Designing a minibinder against Chlamydia 2-C-methyl-D-erythritol 4-phosphate cytidylyltransferase

A lone aromatic residue, a phenylalanine, stands among the charged and aliphatic side chains of a mostly helical site on the target, 2-C-methyl-D-erythritol 4-phosphate cytidylyltransferase from Chlamydia. All structures and binding effects here are computed, not measured, and may be mistaken.

Target sequence: MDPKCSLILLSGGKGERFGANQPKQYLPFQGEPLILHALKTALHIPEITEVIVVCDVSYRHIFEGFPVKFAESGKRRQDSVFSGLQHVSNPWVLIHDGVRPFIYPDEVTELIAVAQQTGAATLVSNVPYTIKQRHPVKTLDRDALSIVHTPQCVKTEILSAGLEFASREGITLVDDTQAAELLDIPVSLVSSKHPQIKITYPEDLTIAHALL

Starting minibinder, 68 residues: LALHERMIANLAEVLRNIIRKIERGARGETGMTPAEFQRKVKLAQSVGRYLKEKQEELPRREREAARQ

This is the structural model for those sequences.
């Protein structure tokens, strides 16, 4: 029965940044809000036995009829993760960005298994472009770098301790596995075998549709 | 309460592992740079203070749990 995981699905609304726009995770995709595509996939993954949606209360109606728990979004991404974590009852937690419509069950199964070896793992892909550091100007070795995606998997106690430690030390986290790094716990990298997309611009919806 | 106790146990294990790495580094066994050594010492100090804080919270959390 192990590994049982909880999923924290991040859906923090950025309501007023651009006025008329609704949050990207709720834009139509396949005839329904984008975030529901990932949610439906996640609910069919056997290892995921609990889902916590972190969103503003005004958007909870989008999830009506789904077997999910709710938590309030926080000021920072890490505060939203911490909020969702208060509802987690499993020893392992997956964290996923609500603007990423695709979850692939084969990768999730591998991610969980790998995370159990070291305490934390993240989905990654290779860097396809040359990367320059700005200050000083320098070409980086892209073979020594990875692009980080979600889902990410962390032992619940490690994530909780790392988030509280970050808060105490005034540290803003960039990704969820950095909570493990702060505690000197190694993070394993799991290479994705599928296209990865995060909806940032409206054009990304067209790309996401083409990946169906 | 149970999550708090597990956090204390995990932080204690984390601290022991950091200290072990510091001791190996001090003996020259790991190739650790001077900068890495100092960073781990600072980390051990910060984790140690945090662990002490969580341990000091335990009696209060036990009383709160007993009222439920």
């Amino acid at each position: 029965m192990d590994p049982k995981c909880s999923l924290i699905l991040l859906s923090g609304g950025k309501g007023e940044r651009f006025g008329a726009n609704q949050p990207k995770q709720y834009l139509p995709f396949q005839g329904e809000p984008l975030i529901l595509h990932a949610l439906k996939t996640a609910l069919h993954i056997p290892e995921i036995t609990e889902v916590i949606v972190v969103c503003d209360v005004s958007y909870r109606h989008i999830f009506e009829g789904f077997p999910v728990k709710f938590a309030e979004s926080g000021k920072r991404r890490q505060d939203s993760v911490f909020s969702g974590l208060q509802h987690v009852s499993n020893p392992w937690v997956l964290i996923h960005d609500g603007v990423r419509p695709f979850i692939y069950p084969d990768e999730v199964t591998e991610l969980i298994a790998v995370a159990q070896q070291t305490g934390a793992a993240t989905l990654v892909s290779n860097v396809p472009y040359t990367i320059k550091q700005r200050h000083p100007v320098k070409t980086l070795d892209r073979d020594a770098l990875s692009i980080v995606h979600t889902p990410q998997c962390v032992k619940t106690e490690i994530l909780s301790a790392g988030l509280e430690f970050a808060s105490r030390e005034g540290i803003t986290l960039v990704d969820d596995t950095q909570a493990a790094e702060l505690l000197d716990i190694p993070v394993s990298l799991v290479s994705s075998k599928h296209p990865q997309i995060k909806i940032t611009y409206p054009e990304d919806l067209t790309i996401a549709h083409a990946l169906l | 309460l149970a999550l708090h106790e597990r956090m204390i146990a995990n932080l204690a294990e984390v601290l022991r592992n950091i200290i072990r790495k510091i001791e190996r580094g001090a003996r020259g066994e790991t190739g650790m740079t001077p900068a890495e050594f100092q960073r781990k010492v600072k980390l051990a100090q910060s984790v140690g203070r945090y662990l002490k804080e969580k341990q000091e919270e335990l009696p209060r959390r036990e009383r709160e749990a007993a009222r439920q």

The binder's first helix runs from target Glu157 to the loop bearing Asp184 and Ile185, while its second covers target Glu164, Phe165 and Arg168. Below, residues numbered up to 68 are the binder's, and higher numbers are the target's. Each variant is made from, and compared with, the best design so far.

Problem: What does Arg6→His in the first helix do?

Solution: It is predicted to diminish binding. Arginine lies against target Glu157 and forms a salt bridge with it, whereas the shorter, mostly neutral histidine only grazes Lys155. The binder shifts, gaining contacts such as a hydrogen bond from Asn10 to Glu157, but Met7 leaves Ser160 and Ala161, and Val14 leaves Leu183. The gains apparently fail to cover the losses.

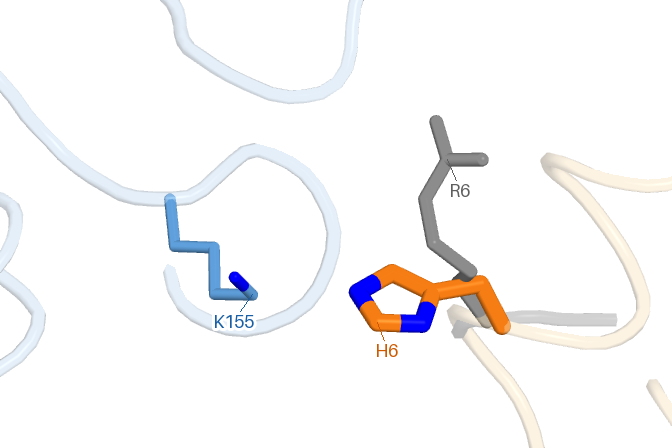
Arg6→His near target Lys155, with the old side chain gray, the new one orange and the target's residues blue. Dashes in these pictures mark polar contacts in a single prediction; the text follows the consensus of the predictions, so the two can differ.

Problem: How does Lys40→Glu in the second helix fare?

Solution: This mutation is predicted to diminish binding greatly. Lysine makes a salt bridge with target Asp184, and with glutamate the binder cannot be placed reliably. Repulsion between the acids is a likely cause.

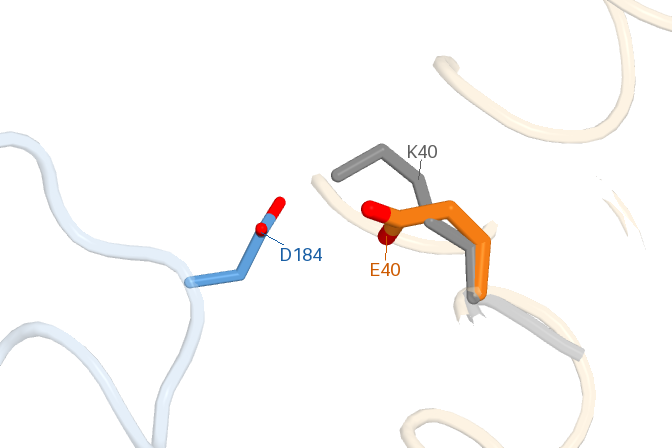
Lys40→Glu with target Asp184.

Problem: What follows from combining Ile18→Asn and Arg49→Tyr, one in each helix?

Solution: Predicted binding is sharply diminished. Ile18 originally rests on target Asp184, and Arg49 sits near the similarly charged Arg168. The variant has no dependable pose. Lost nonpolar packing may outweigh any relief of repulsion, but the two effects cannot be separated.

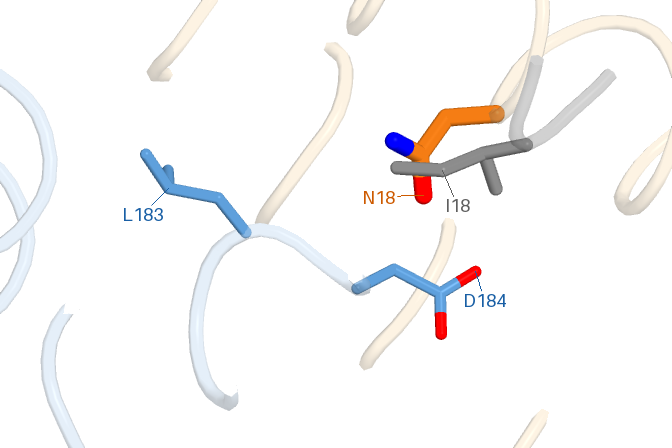
Ile18→Asn with target Leu183 and Asp184.

Problem: What if Ile18→Gln is paired with Ser46→Glu in the second helix?

Solution: Together they are predicted to diminish binding severely. Ile18 and Ser46 touch target Asp184 and Phe165, respectively, but their replacements yield no trustworthy arrangement. A polar residue at 18 could be responsible, as could a new acid near target Glu169.

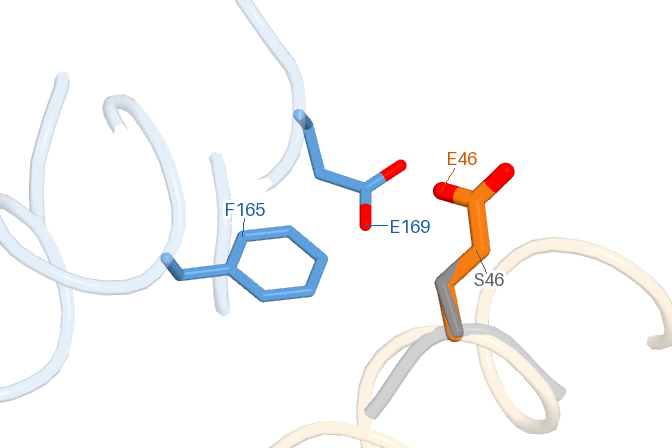
Ser46→Glu with target Phe165 and Glu169.

Problem: What is the effect of Tyr50→Phe in the second helix?

Solution: It is predicted to boost binding greatly. Removing the hydroxyl costs a hydrogen bond to target Glu164, yet the ring still lies against Glu164, Phe165 and Arg168, and binder Leu3 gains contact with Thr156. Perhaps that bond does not repay the cost of stripping water from the hydroxyl. This variant becomes the best design so far, and Phe50 is carried forward.

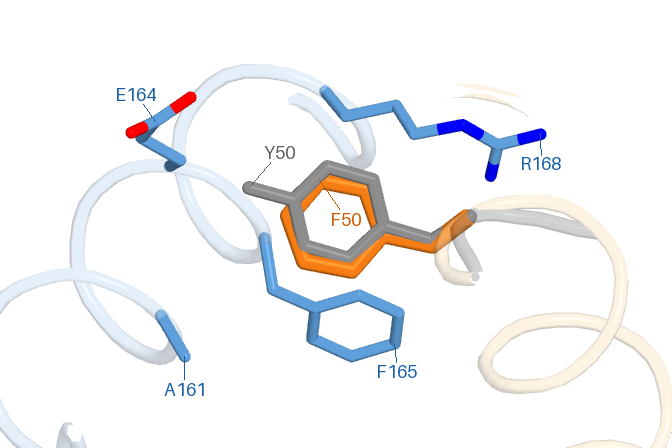
Tyr50→Phe among target Ala161, Glu164, Phe165 and Arg168.

Problem: How do Met7→Glu and Lys21→Val, both in the first helix, affect the Phe50 design?

Solution: The pair is predicted to diminish binding markedly. Met7 covers target Ser160 and Ala161, and Lys21 pairs with Asp184; after mutation, the binder's position is uncertain. Burying a charge and losing a salt bridge are both plausible penalties.

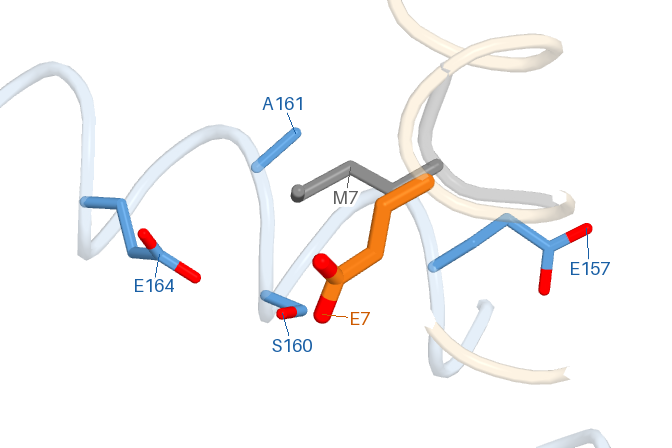
Met7→Glu with target Glu157, Ser160, Ala161 and Glu164.

Problem: What happens with Lys21→Tyr and Leu43→Tyr?

Solution: Binding is predicted to be much diminished, and no convincing complex emerges. Tyrosine cannot reproduce Lys21's salt bridge to target Asp184, and it may be too bulky where Leu43, on the second helix, fits against Phe165 and Asp184. Either mutation could be to blame.

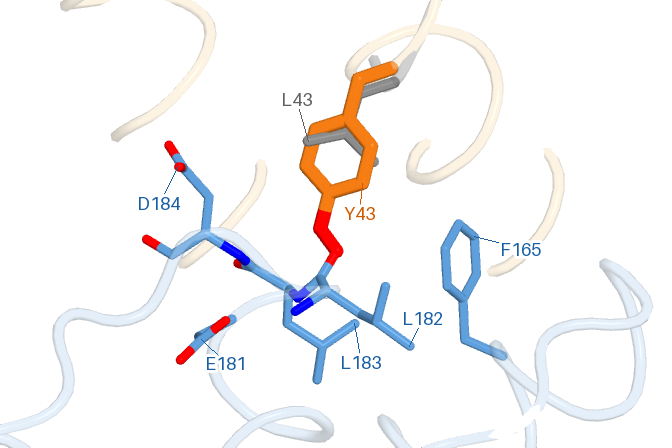
Leu43→Tyr with target Phe165 and Glu181 through Asp184.

Problem: What does Lys21→Asn do by itself?

Solution: It is predicted to diminish binding strongly. The salt bridge to target Asp184 gives way to a glancing touch from the short, neutral amide. Because this mutation comes alone, it suggests that lysine's charge, reach or both matter here.

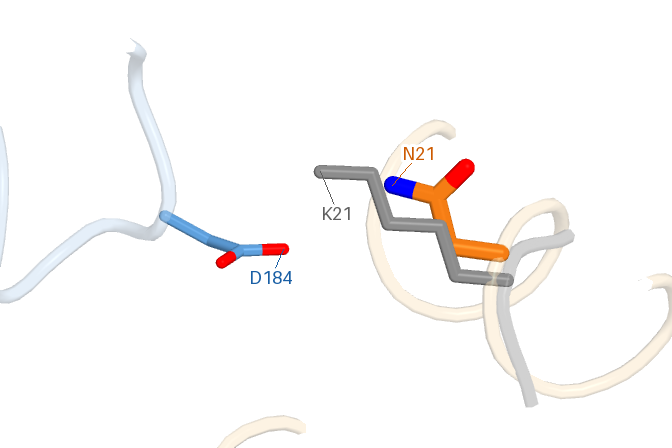
Lys21→Asn with target Asp184.

Problem: How does the design respond to Leu11→Met in the first helix?

Solution: Predicted binding diminishes steeply. Both side chains meet target Ala161 and Leu183, so the contacts do not explain the result. Branched leucine may simply fit better than flexible methionine.

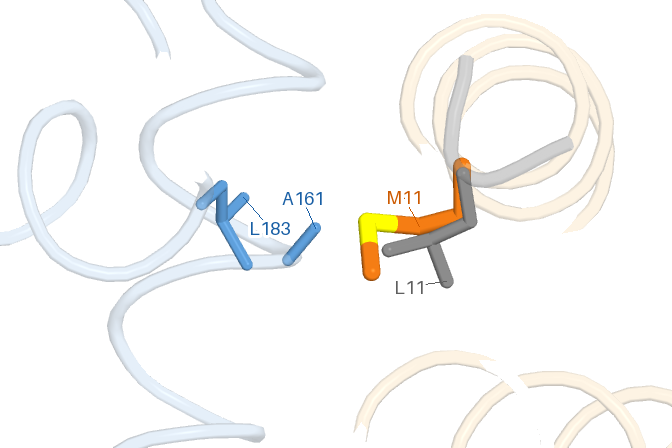
Leu11→Met with target Ala161 and Leu183.

Problem: What about Val14→Met, one helical turn along?

Solution: The mutation is predicted to diminish binding greatly. Valine nestles against target Leu183 and Ile185, while methionine keeps Leu183 but trades Ile185 for Ile158. Binder Met7 gains Glu164, but Leu3 loses its packing against Thr156 and Glu157, as does Arg6 against Glu157. The longer side chain may lever the start of the helix away.

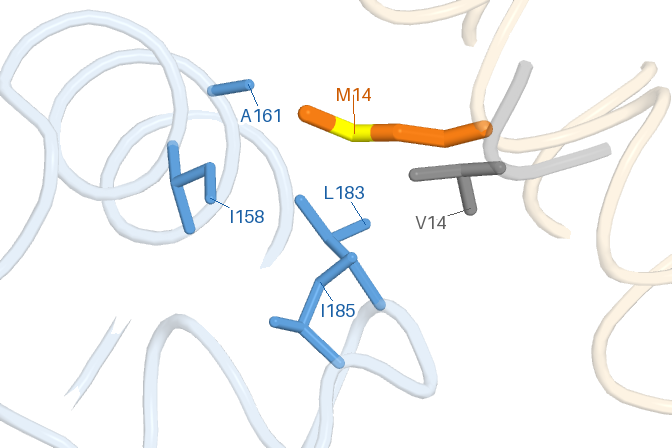
Val14→Met with target Ile158, Ala161, Leu183 and Ile185.

Problem: What comes of Phe50→Gln with Glu53→Asp in the second helix?

Solution: This variant is predicted to diminish binding severely. Gln50 touches target Ala161 and Glu164 and hydrogen-bonds to the Ala161 backbone, but gives up the ring's contacts with Phe165 and Arg168. The shorter Asp53 loses Glu53's salt bridge to Arg168 and finds no lasting partner. The binder also shifts, moving Leu3 to target Asn90 and Pro91. Both mutations may contribute.

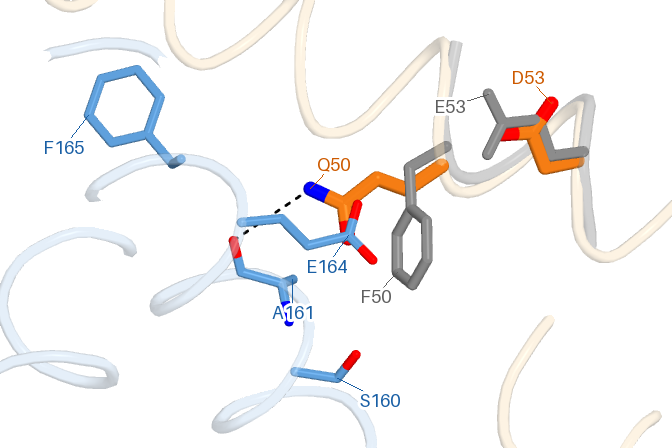
Phe50→Gln and Glu53→Asp with target Ser160, Ala161, Glu164 and Phe165.

Problem: How do Arg6→Ser and Lys21→Arg fare together?

Solution: They are predicted to diminish binding sharply. Ser6 offers target Glu157 a hydrogen bond in place of arginine's packing and salt bridge. Arg21 keeps the bridge to Asp184, adding packing and a hydrogen bond to its backbone. Elsewhere, binder Leu3 loses Thr156 and Glu157, and Leu11 loses Leu183, which suggests a less well seated first helix.

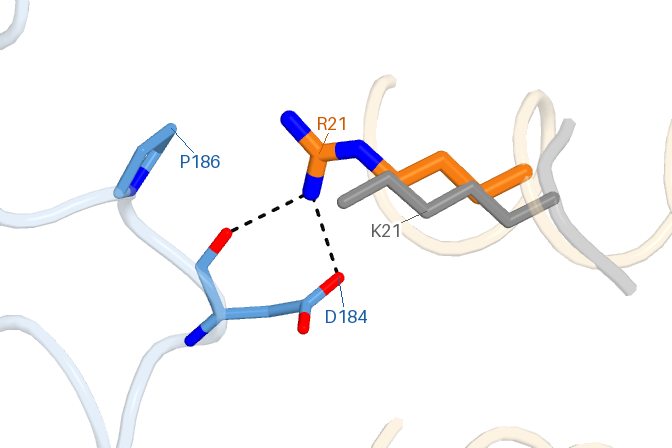
Lys21→Arg with target Asp184 and Pro186.

Problem: What does Gln55→Glu in the second helix do?

Solution: It is predicted to leave binding about unchanged. Neither side chain keeps in touch with the target, which probably explains why the new charge matters little. The mutation is not kept.

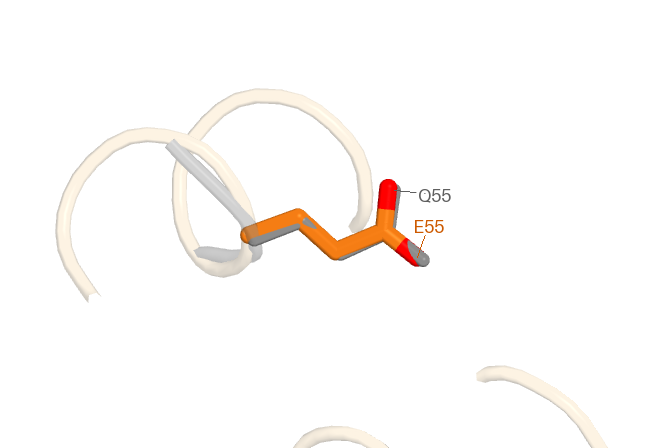
Gln55→Glu, with no target residue near enough to draw.

Problem: What results from Arg6→Tyr with Lys21→Arg?

Solution: Predicted binding is heavily diminished. Tyr6 merely brushes target Glu157, forfeiting the salt bridge, while Arg21 retains the bridge to Asp184 and bonds to its backbone. Binder Met7 gains Glu164, but Leu3 again loses Thr156 and Glu157, and Leu11 loses Leu183. Every replacement of Arg6 accompanies a decline, pointing to its salt bridge, though Arg21 may share the blame.

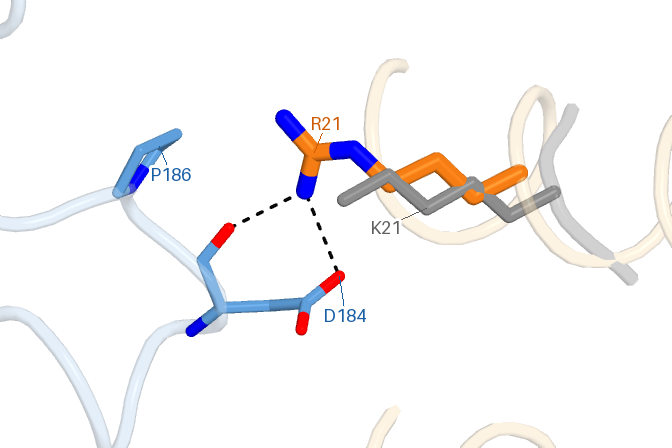
Lys21→Arg beside target Asp184 and Pro186.

Problem: What happens with Asn10→Leu in the first helix and Arg49→Gln in the second?

Solution: The combination is predicted to boost binding. Leu10 keeps asparagine's contact with target Glu157 and also reaches nonpolar Ile158. Neutral Gln49 settles against Arg168, where arginine brings a like charge. Binder Met7 gains Glu157, while Leu11 loses Ala161. Added hydrophobic packing and reduced repulsion could each help, but neither is tested alone. Both mutations join Phe50 in the best design so far.

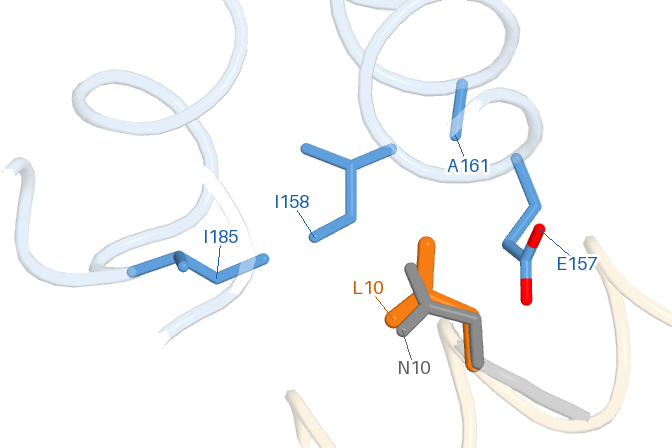
Asn10→Leu with target Glu157, Ile158, Ala161 and Ile185.

Problem: How does Ser46→Gln affect this design?

Solution: Binding is predicted to stay much the same. Glutamine preserves serine's contact with target Phe165 and adds packing and a hydrogen bond to Glu169. An exposed hydrogen bond competes with water, so it may bring little net gain. Ser46 stays.

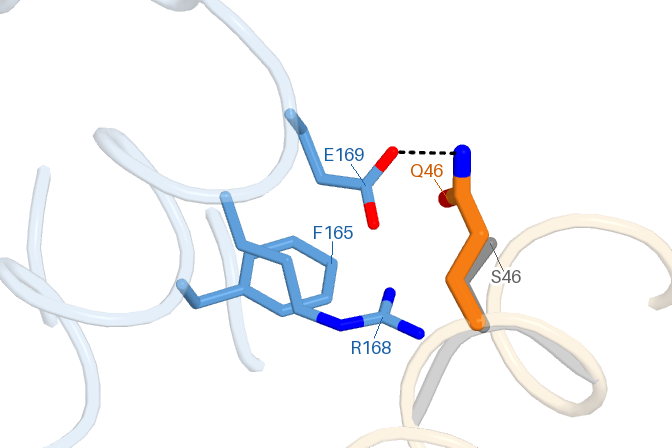
Ser46→Gln with target Phe165, Arg168 and Glu169.

The best design overall carries Asn10→Leu, Arg49→Gln and Tyr50→Phe. Together they are predicted to boost binding greatly over the start, with a confidently modelled interface.

Final sequence: LALHERMIALLAEVLRNIIRKIERGARGETGMTPAEFQRKVKLAQSVGQFLKEKQEELPRREREAARQ

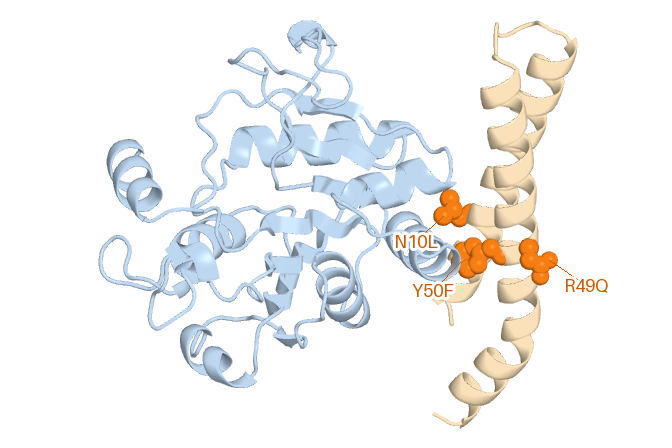
The whole final complex, with the target pale blue, the binder pale orange and the side chains that differ from the start as orange spheres.

For this target, the predictions favor a nonpolar center ringed by complementary charges. In the center, binder Phe50, Leu43 and Val47 surround target Phe165, with phenylalanine preferred to tyrosine at 50. On the first helix, Leu3, Met7, Leu10, Val14 and Ile18 cover the surface from target Thr156 to Ile185. At the rim, the favored pairings are binder Lys21 and Lys40 with Asp184, Arg6 with Glu157, Glu53 with Arg168, and the untested Lys54 with Glu164. Leucine at 10 and neutral glutamine at 49 are favored as a pair.

The predictions argue against removing or reversing the positive charges facing target Asp184 and Glu157, and against methionine in place of branched Leu11 or Val14. Polar replacements at 7, 18 and 50, glutamate at 46 and tyrosine at 43 also look unfavorable, though only paired mutations support this. An extra hydrogen bond is a poor reason to disturb packing or a salt bridge.